# Shaping a minibinder against a TnsA endonuclease domain

Our target is a bacterial TnsA endonuclease N-terminal domain-containing protein: MVLDTKTWEQSVAFYLEQNALVESYVRNDHLDFTIDYEFSGSQHTYLPDFLVKMKKGATLILEVKGFEDEQDRAKYEAAKRWCAAVSAWGKMGAWRFAVCRDPKKLNDIIANHN

We start from this 67-residue minibinder: MSEFAEEFARAYAEAYGANPDDKEARIRLVREILRREGVDPAEYLSPEQVDQLLRVIVALIEAAERR

Backbone model:
């Protein structure tokens, strides 16, 4: 039995390509964009799946995740703090974080963060 | 994207092109750009975080140009 999370990421990319609210997006394959976080007393790094530029100007850090555990929640809290810091600086536009738990819901997620 | 963010990303991309793999050089470049532009993000972001931010912005601009 093979779980294929790669298919979920491919589906999300397909929906992003077709979404009229999206100006551009990149997969974080070679970008090495990382967010540091702490979990169980240790430092870790998190590489989000996608970075999405909205036509209205916001940038969305987007994670694709089917099952979420306590370490995932620590990653996501760190991603929210990253977005809050960039947004508060105010020079680089609004940044937001979202988790896509079902590729069929991607367009709703994009609309909510538009 | 704000006019400032696009201008900052463009300056970064133009000055950065020779040594994309040298993190220490990237951080020095980020500090120089911030000083030149009169921007001090230290209250919000480290120079390393600004480097990552600019890399994302440049990548998103390039992706938009290819669509």
């Amino acid at each position: 039995m093979v779980l294929d999370t790669k298919t979920w990421e491919q589906s999300v990319a397909f929906y992003l390509e077709q979404n009229a609210l999206v100006e551009s997006y990149v997969r974080n394959d070679h970008l090495d964009f990382t967010i540091d976080y702490e979990f169980s007393g240790s430092q870790h790094t998190y590489l989000p799946d996608f970075l999405v530029k909205m036509k209205k100007g916001a940038t969305l850090i987007l994670e694709v995740k089917g099952f979420e555990d306590e370490q995932d929640r620590a990653k996501y809290e760190a991603a929210k703090r990253w977005c809050a810091a960039v947004s508060a600086w105010g020079k680089m536009g609004a940044w937001r974080f979202a988790v896509c738990r079902d590729p069929k819901k991607l367009n709703d997620i994009i609309a909510n963060h538009n | 994207m704000s006019e400032f963010a696009e201008e900052f990303a463009r300056a970064y991309a133009e000055a950065y092109g020779a040594n994309p793999d040298d993190k220490e050089a990237r951080i020095r470049l980020v500090r120089e750009i911030l000083r030149r532009e009169g921007v001090d993000p230290a209250e919000y972001l480290s120079p390393e975080q600004v480097d990552q931010l600019l890399r994302v912005i440049v990548a998103l601009i390039e992706a938009a140009e290819r669509r």

The site combines a target helix carrying W82, V86 and W89, the following loop with K91 and M92, and strands carrying V26, L51 and W95. The binder lays helix 4 across the strands, while its earlier helices gather around target W89 and M92. All structures here are computed rather than measured, so every effect on binding is a prediction.

## Step 1: Y44S/L53E/A64L

We begin with Y44S/L53E/A64L, which is predicted to be strongly deleterious. No reliable pose emerges. Binder Y44 had rested on target A88 and W89, and binder L53 among target V86, W89, M92 and W95. Serine shrinks the first contact, and glutamate would bury a charge in a greasy pocket. We keep the starting design.

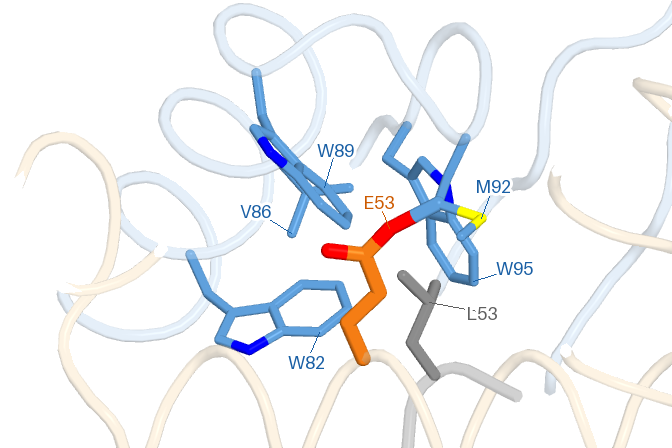
L53E beside target W82, V86, W89, M92 and W95, with the old side chain gray, the new one orange and target residues blue. Here and below, any dashes link polar atoms that lie close in one sampled model; the text counts only contacts that most of the models share.

## Step 2: V39G/Q52D/I57V

V39G/Q52D/I57V ranks better and becomes the current lead. The contacts don't explain why. Binder G39 gives up valine's packing on target W89, D52 keeps target F33 but loses the hydrogen bond to target T34, and V57 remains marginal. Glycine might ease the binder's turn between helices.

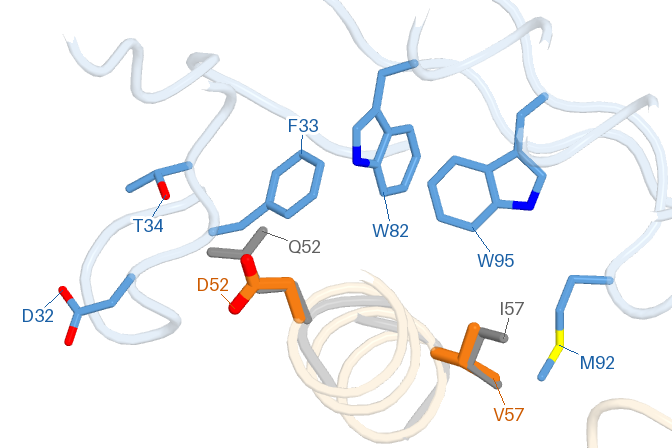
Q52D and I57V with target F33, T34, M92 and W95.

## Step 3: F4E/Y44M/A59I

F4E/Y44M/A59I is predicted to be harmful. Binder E4 trades packing on target K91 for a salt bridge, and I59 keeps alanine's partners. Binder M44 reaches target A85 but leaves A88 and W89. An exposed ion pair may be poor compensation for lost aromatic packing.

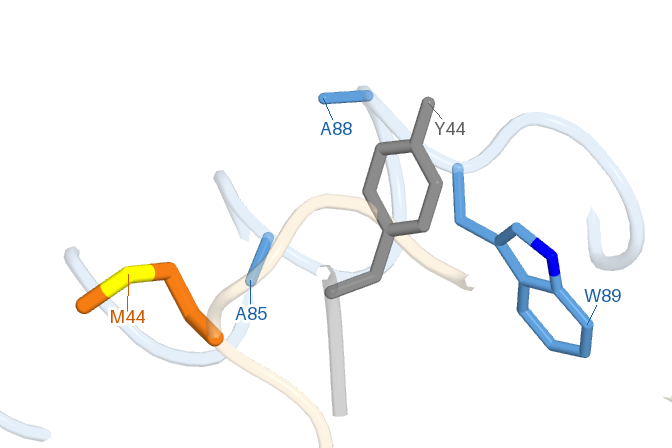
Y44M with target A85, A88 and W89.

## Step 4: F4V/L53M/V56N

With F4V/L53M/V56N, the design ranks far worse and cannot be placed with confidence. Binder V56 had sat against target F33, L51 and W95, which offer asparagine's amide little to bond with. The hydrophobic contacts at binder positions 4 and 53 change too, so the blame may be shared.

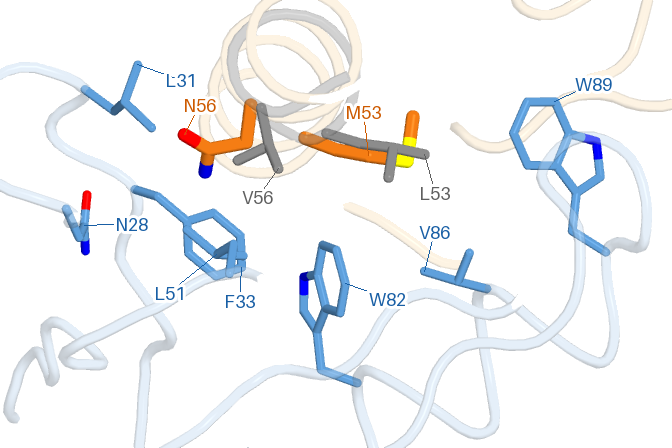
L53M and V56N, laid onto the earlier design's pose, with target F33, L51, V86 and W89.

## Step 5: L34K/E37Q/R67A

L34K/E37Q/R67A ranks worse. Binder K34 loses leucine's packing on target W89, and A67 no longer reaches target E23. Binder Q37 still meets target K91, but through a hydrogen bond and packing in place of a salt bridge. Any of these losses could matter.

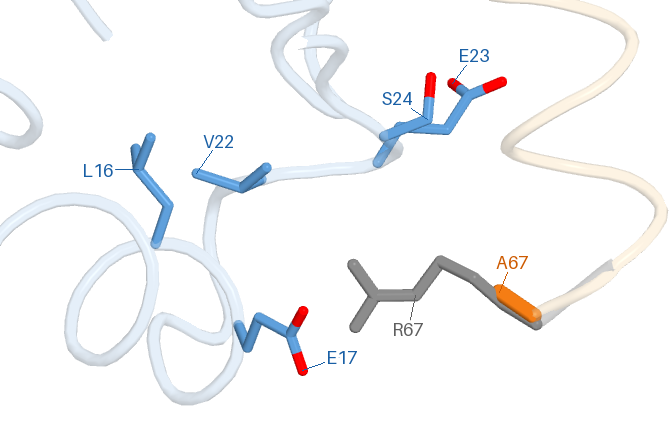
R67A near target E17, V22 and E23.

## Step 6: I33T/P41A/E48D

I33T/P41A/E48D is predicted to be beneficial, and we carry it forward. Binder positions 33 and 48 make no lasting target contact before or after. In helix 3, A41 packs on target W89, which proline in the previous lead did not. Binder L45 also gains target A85, and Q49 gains target W82, suggesting that this region settles closer.

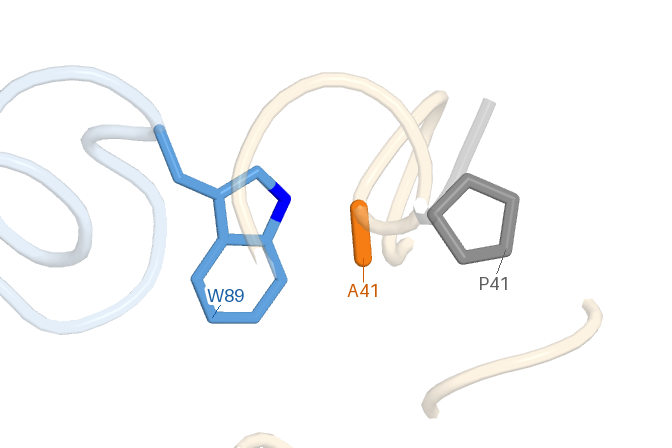
P41A beside target W89.

## Step 7: S2P/A5V/Y44G

The prediction for S2P/A5V/Y44G is deleterious. Binder P2 cannot donate serine's hydrogen bonds to the backbone of target G90 and K91. Binder V5 keeps target M92 but loses its backbone bond to K91. Glycine at binder position 44 removes the ring that covered target A88 and W89.

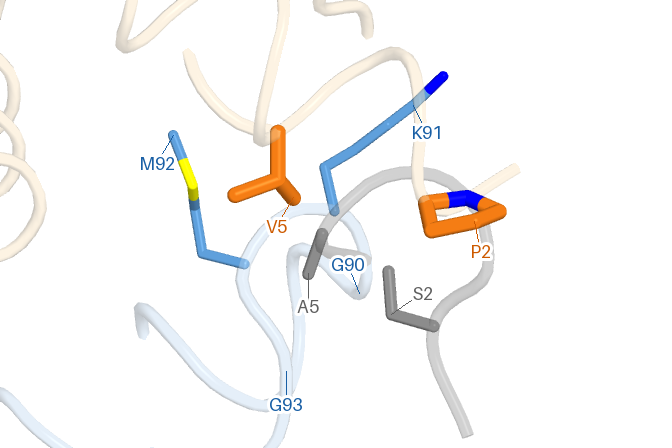
A5V and S2P with target G90, K91 and M92.

## Step 8: S2D/L45K/A64L

S2D/L45K/A64L ranks far worse, with no trustworthy pose. Lysine puts a charge where binder L45 met nonpolar target A85 and V86, and aspartate is ill-suited to replace binder S2 as a hydrogen-bond donor. A64L has now accompanied a lost pose twice, so crowding near target E23 is possible, though unproven.

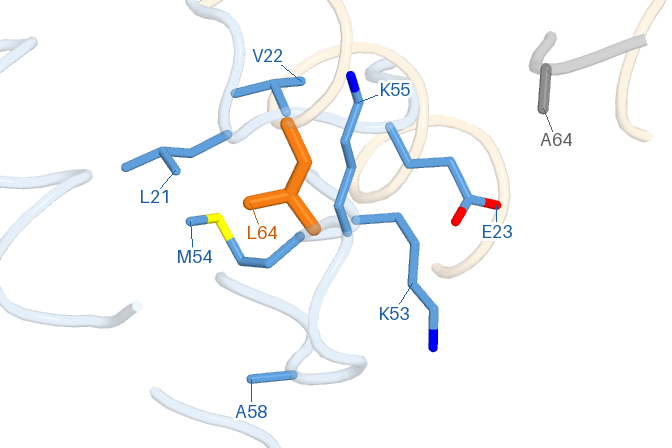
A64L, laid onto the earlier design's pose, near target V22, E23 and K53.

## Step 9: F4Y/L34M/A63L

For F4Y/L34M/A63L, the predicted effect is harmful. Binder Y4 keeps target K91 but loses M92, and M34 slips off target W89. Binder L63 gains packing on target V26, apparently too little to compensate. Even conservative substitutions can loosen a fit.

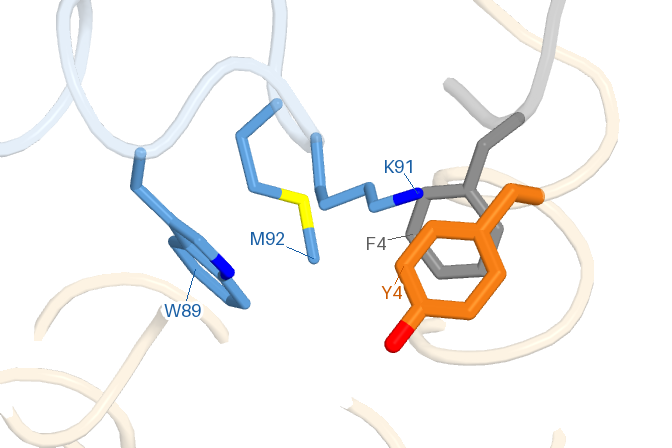
F4Y with target W89, K91 and M92.

## Step 10: D40W/A41F/L45F

D40W/A41F/L45F is predicted to be strongly harmful. All the new rings find the target helix, between W82 and W89. Yet binder Y44 loses target A88 and W89, and binder L53 loses target V86. The added bulk seems to displace packing that already fits.

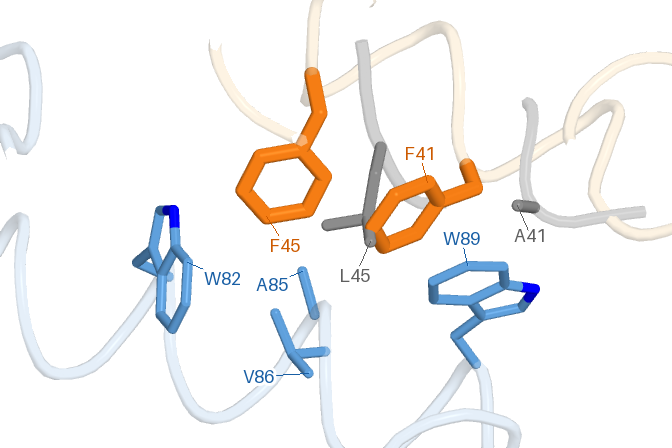
L45F and A41F against target W82, A85, V86 and W89.

## Step 11: R55E/L60P/A63G

R55E/L60P/A63G ranks much worse, and the pose becomes uncertain. Glutamate cannot replace binder R55's hydrogen bonds to the backbone of target L31 and D32. Binder L60 had bonded through its backbone to target S24 and packed across the strands. Proline there, with glycine nearby, probably disrupts helix 4.

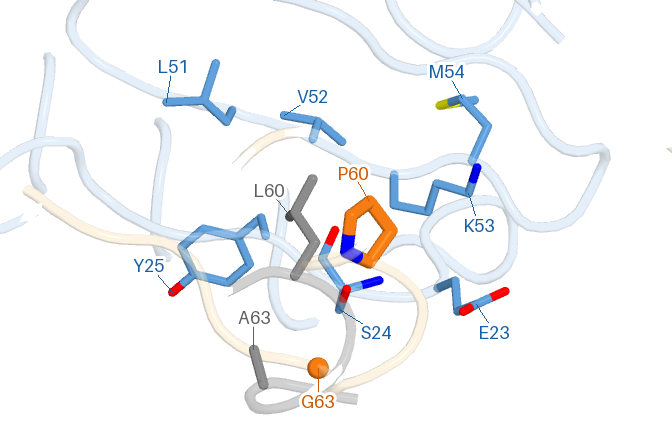
L60P and A63G, laid onto the earlier design's pose, with target S24, Y25, L51 and K53.

## Step 12: F4M/G38D/R67K

F4M/G38D/R67K ranks below the current lead. Binder M4 retains phenylalanine's partners, but D38 loses glycine's backbone bond to target W89, perhaps because the end of helix 2 needs glycine's flexibility. Binder K67 bonds to the backbone of target E23, whereas arginine's branched tip also reached target E17.

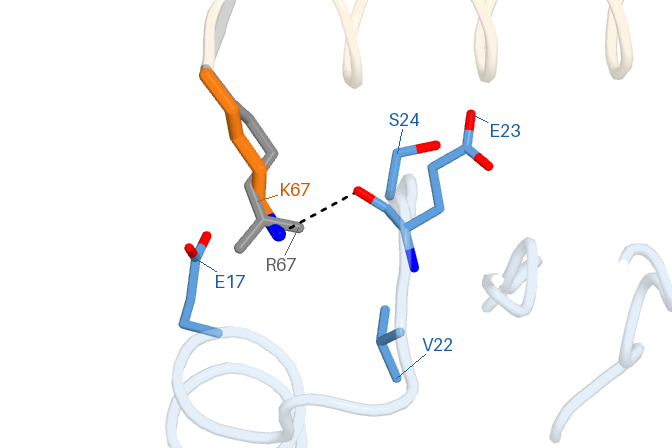
R67K with target E17, V22 and E23.

## Step 13: D52S/L60Y/R67P

A large deleterious effect is predicted for D52S/L60Y/R67P. Binder S52 exchanges target F33 for W82 and a bond to the T34 backbone. But binder Y60 only grazes the strands where leucine nestled, and P67 and R55 lose their bonds to the target backbone. Tyrosine may be too large to let helix 4 seat.

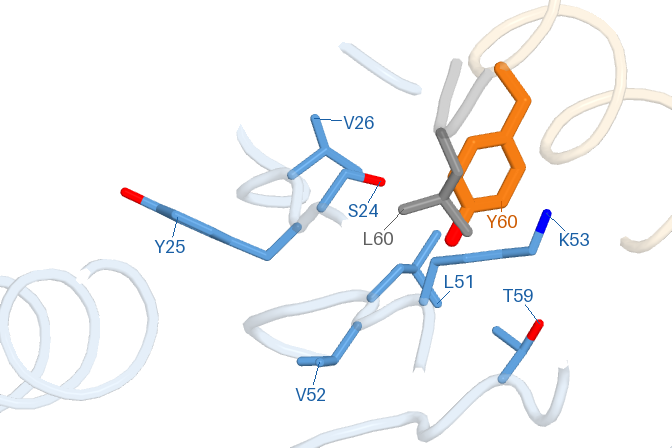
L60Y with target S24, V26, L51, K53 and T59.

## Step 14: D40F/L53Y/R67G

D40F/L53Y/R67G ranks far worse. Binder Y53 gains a hydrogen bond to the backbone of target M92 but leaves V86 and W89. Binder F40 takes up target A88 and W89 as Y44 loses them, echoing step 10. Binder G67 drops arginine's hydrogen bonds.

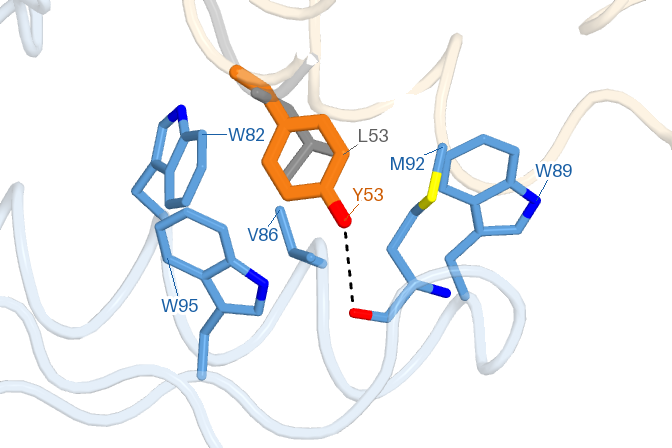
L53Y among target W82, V86, W89, M92 and W95.

## Step 15: Q49L/L54N/A59Y

Q49L/L54N/A59Y is predicted to be very harmful. The substituted positions keep their partners: binder L49 on target W82, Y59 on target L31, and N54 skimming target M92. Elsewhere, binder Y44, L45 and V57 lose packing. Tyrosine in alanine's small space may tilt the binder.

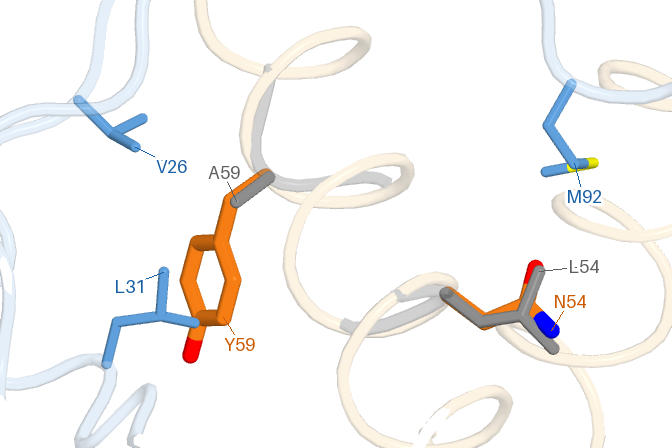
A59Y and L54N with target V26, L31 and M92.

## Step 16: F4K/F8L/E37S

With F4K/F8L/E37S, the ranking falls sharply. Lysine replaces binder F4's packing on target K91 and M92 with a positive charge beside K91, likely a repulsive one. Binder L8 still touches target M92, and S37, like the glutamate before it, only brushes target K91.

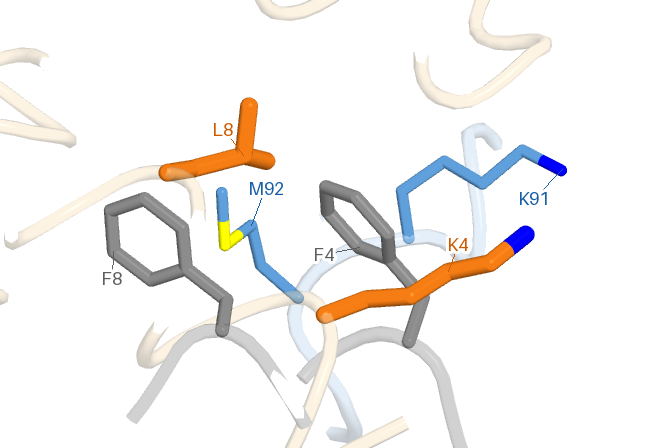
F4K and F8L with target K91 and M92.

## Step 17: E14K/I27H/Q49M

E14K/I27H/Q49M is predicted to be helpful and becomes the current lead. Binder positions 14 and 27 stay clear of the target. Binder M49 packs on target W82 as glutamine did, and its flexible, nonpolar chain may suit the ring better. Binder D52 gains a bond to the target T34 backbone, though Y44 and L53 lose target W89, so the contacts explain the result only partly.

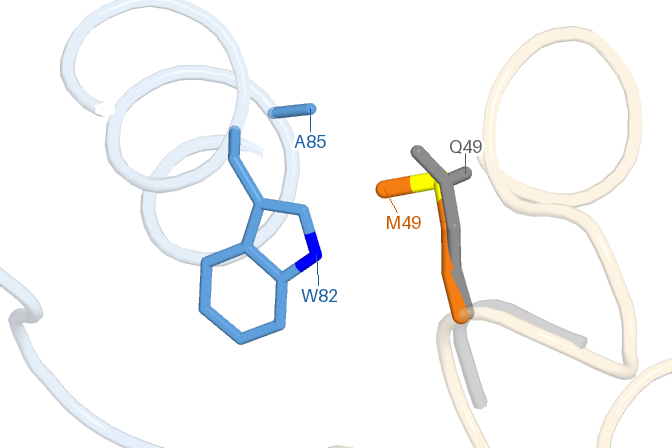
Q49M with target W82 and A85.

## Step 18: M1E/M49F/L60I

M1E/M49F/L60I ranks worse. Binder E1 hardly engages the target. Binder F49 adds target V86, but L45 loses target A85 and V86. Binder I60 keeps its bond to target S24 and packing on K53 while losing Y25 and V26, suggesting that leucine's shape matters.

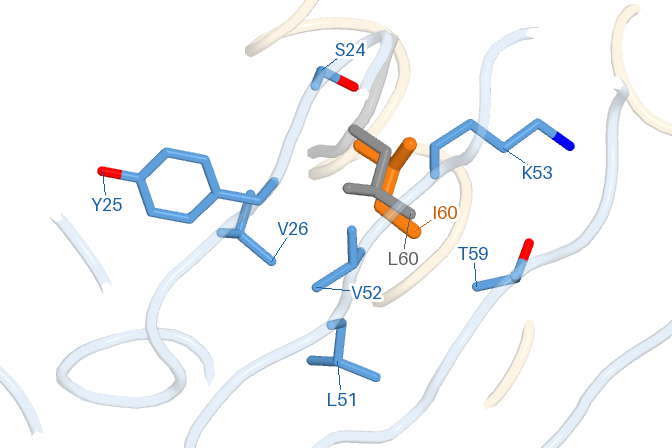
L60I with target S24, Y25, V26 and K53.

## Step 19: S2Q/F4W/M49W

S2Q/F4W/M49W is predicted to be severely deleterious. Binder Q2 and W4 both lose hold of the target loop around K91. Binder W49 moves from target W82 to V86 and W89, and L53 loses target V86. The larger side chains appear to shift the whole binder.

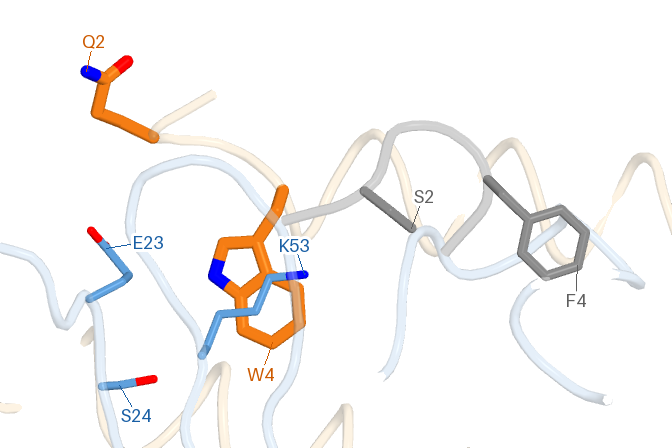
F4W and S2Q, with the old binder laid onto the new pose, and target E23, S24 and K53.

## What this target wants

The best design combines V39G/Q52D/I57V, I33T/P41A/E48D and E14K/I27H/Q49M. It ranks far better than the start, and its predicted interface is confident.

Its sequence is: MSEFAEEFARAYAKAYGANPDDKEARHRLVRETLRREGGDAAEYLSPDMVDDLLRVVVALIEAAERR

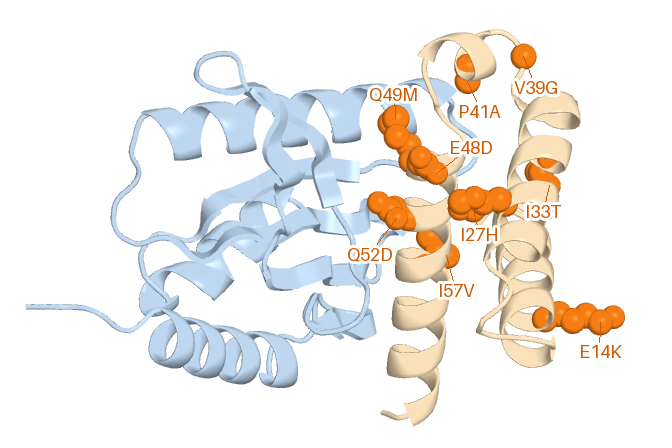
The final complex, with the target pale blue, the binder pale orange and side chains that differ from the start as orange spheres.

Substitutions always came in groups, so each position's role is an inference. The predictions favor a snug aliphatic face on binder helix 4: L53 and V56 around target W95, a small A59, and L60 on target Y25, V26 and K53. Beside it, binder D52 and R55 hydrogen-bond to the target backbone.

Against the target helix, they favor binder M49 on W82, a small A41 and L34 on W89, and Y44 and L45 around A85. At the target's K91 loop, they favor binder F4 for packing, S2 as a hydrogen-bond donor and E37 as an opposite charge.

They disfavor charged or polar groups in the hydrophobic patches, a positive charge beside target K91, proline within helix 4, and added aromatic bulk that displaces neighboring contacts.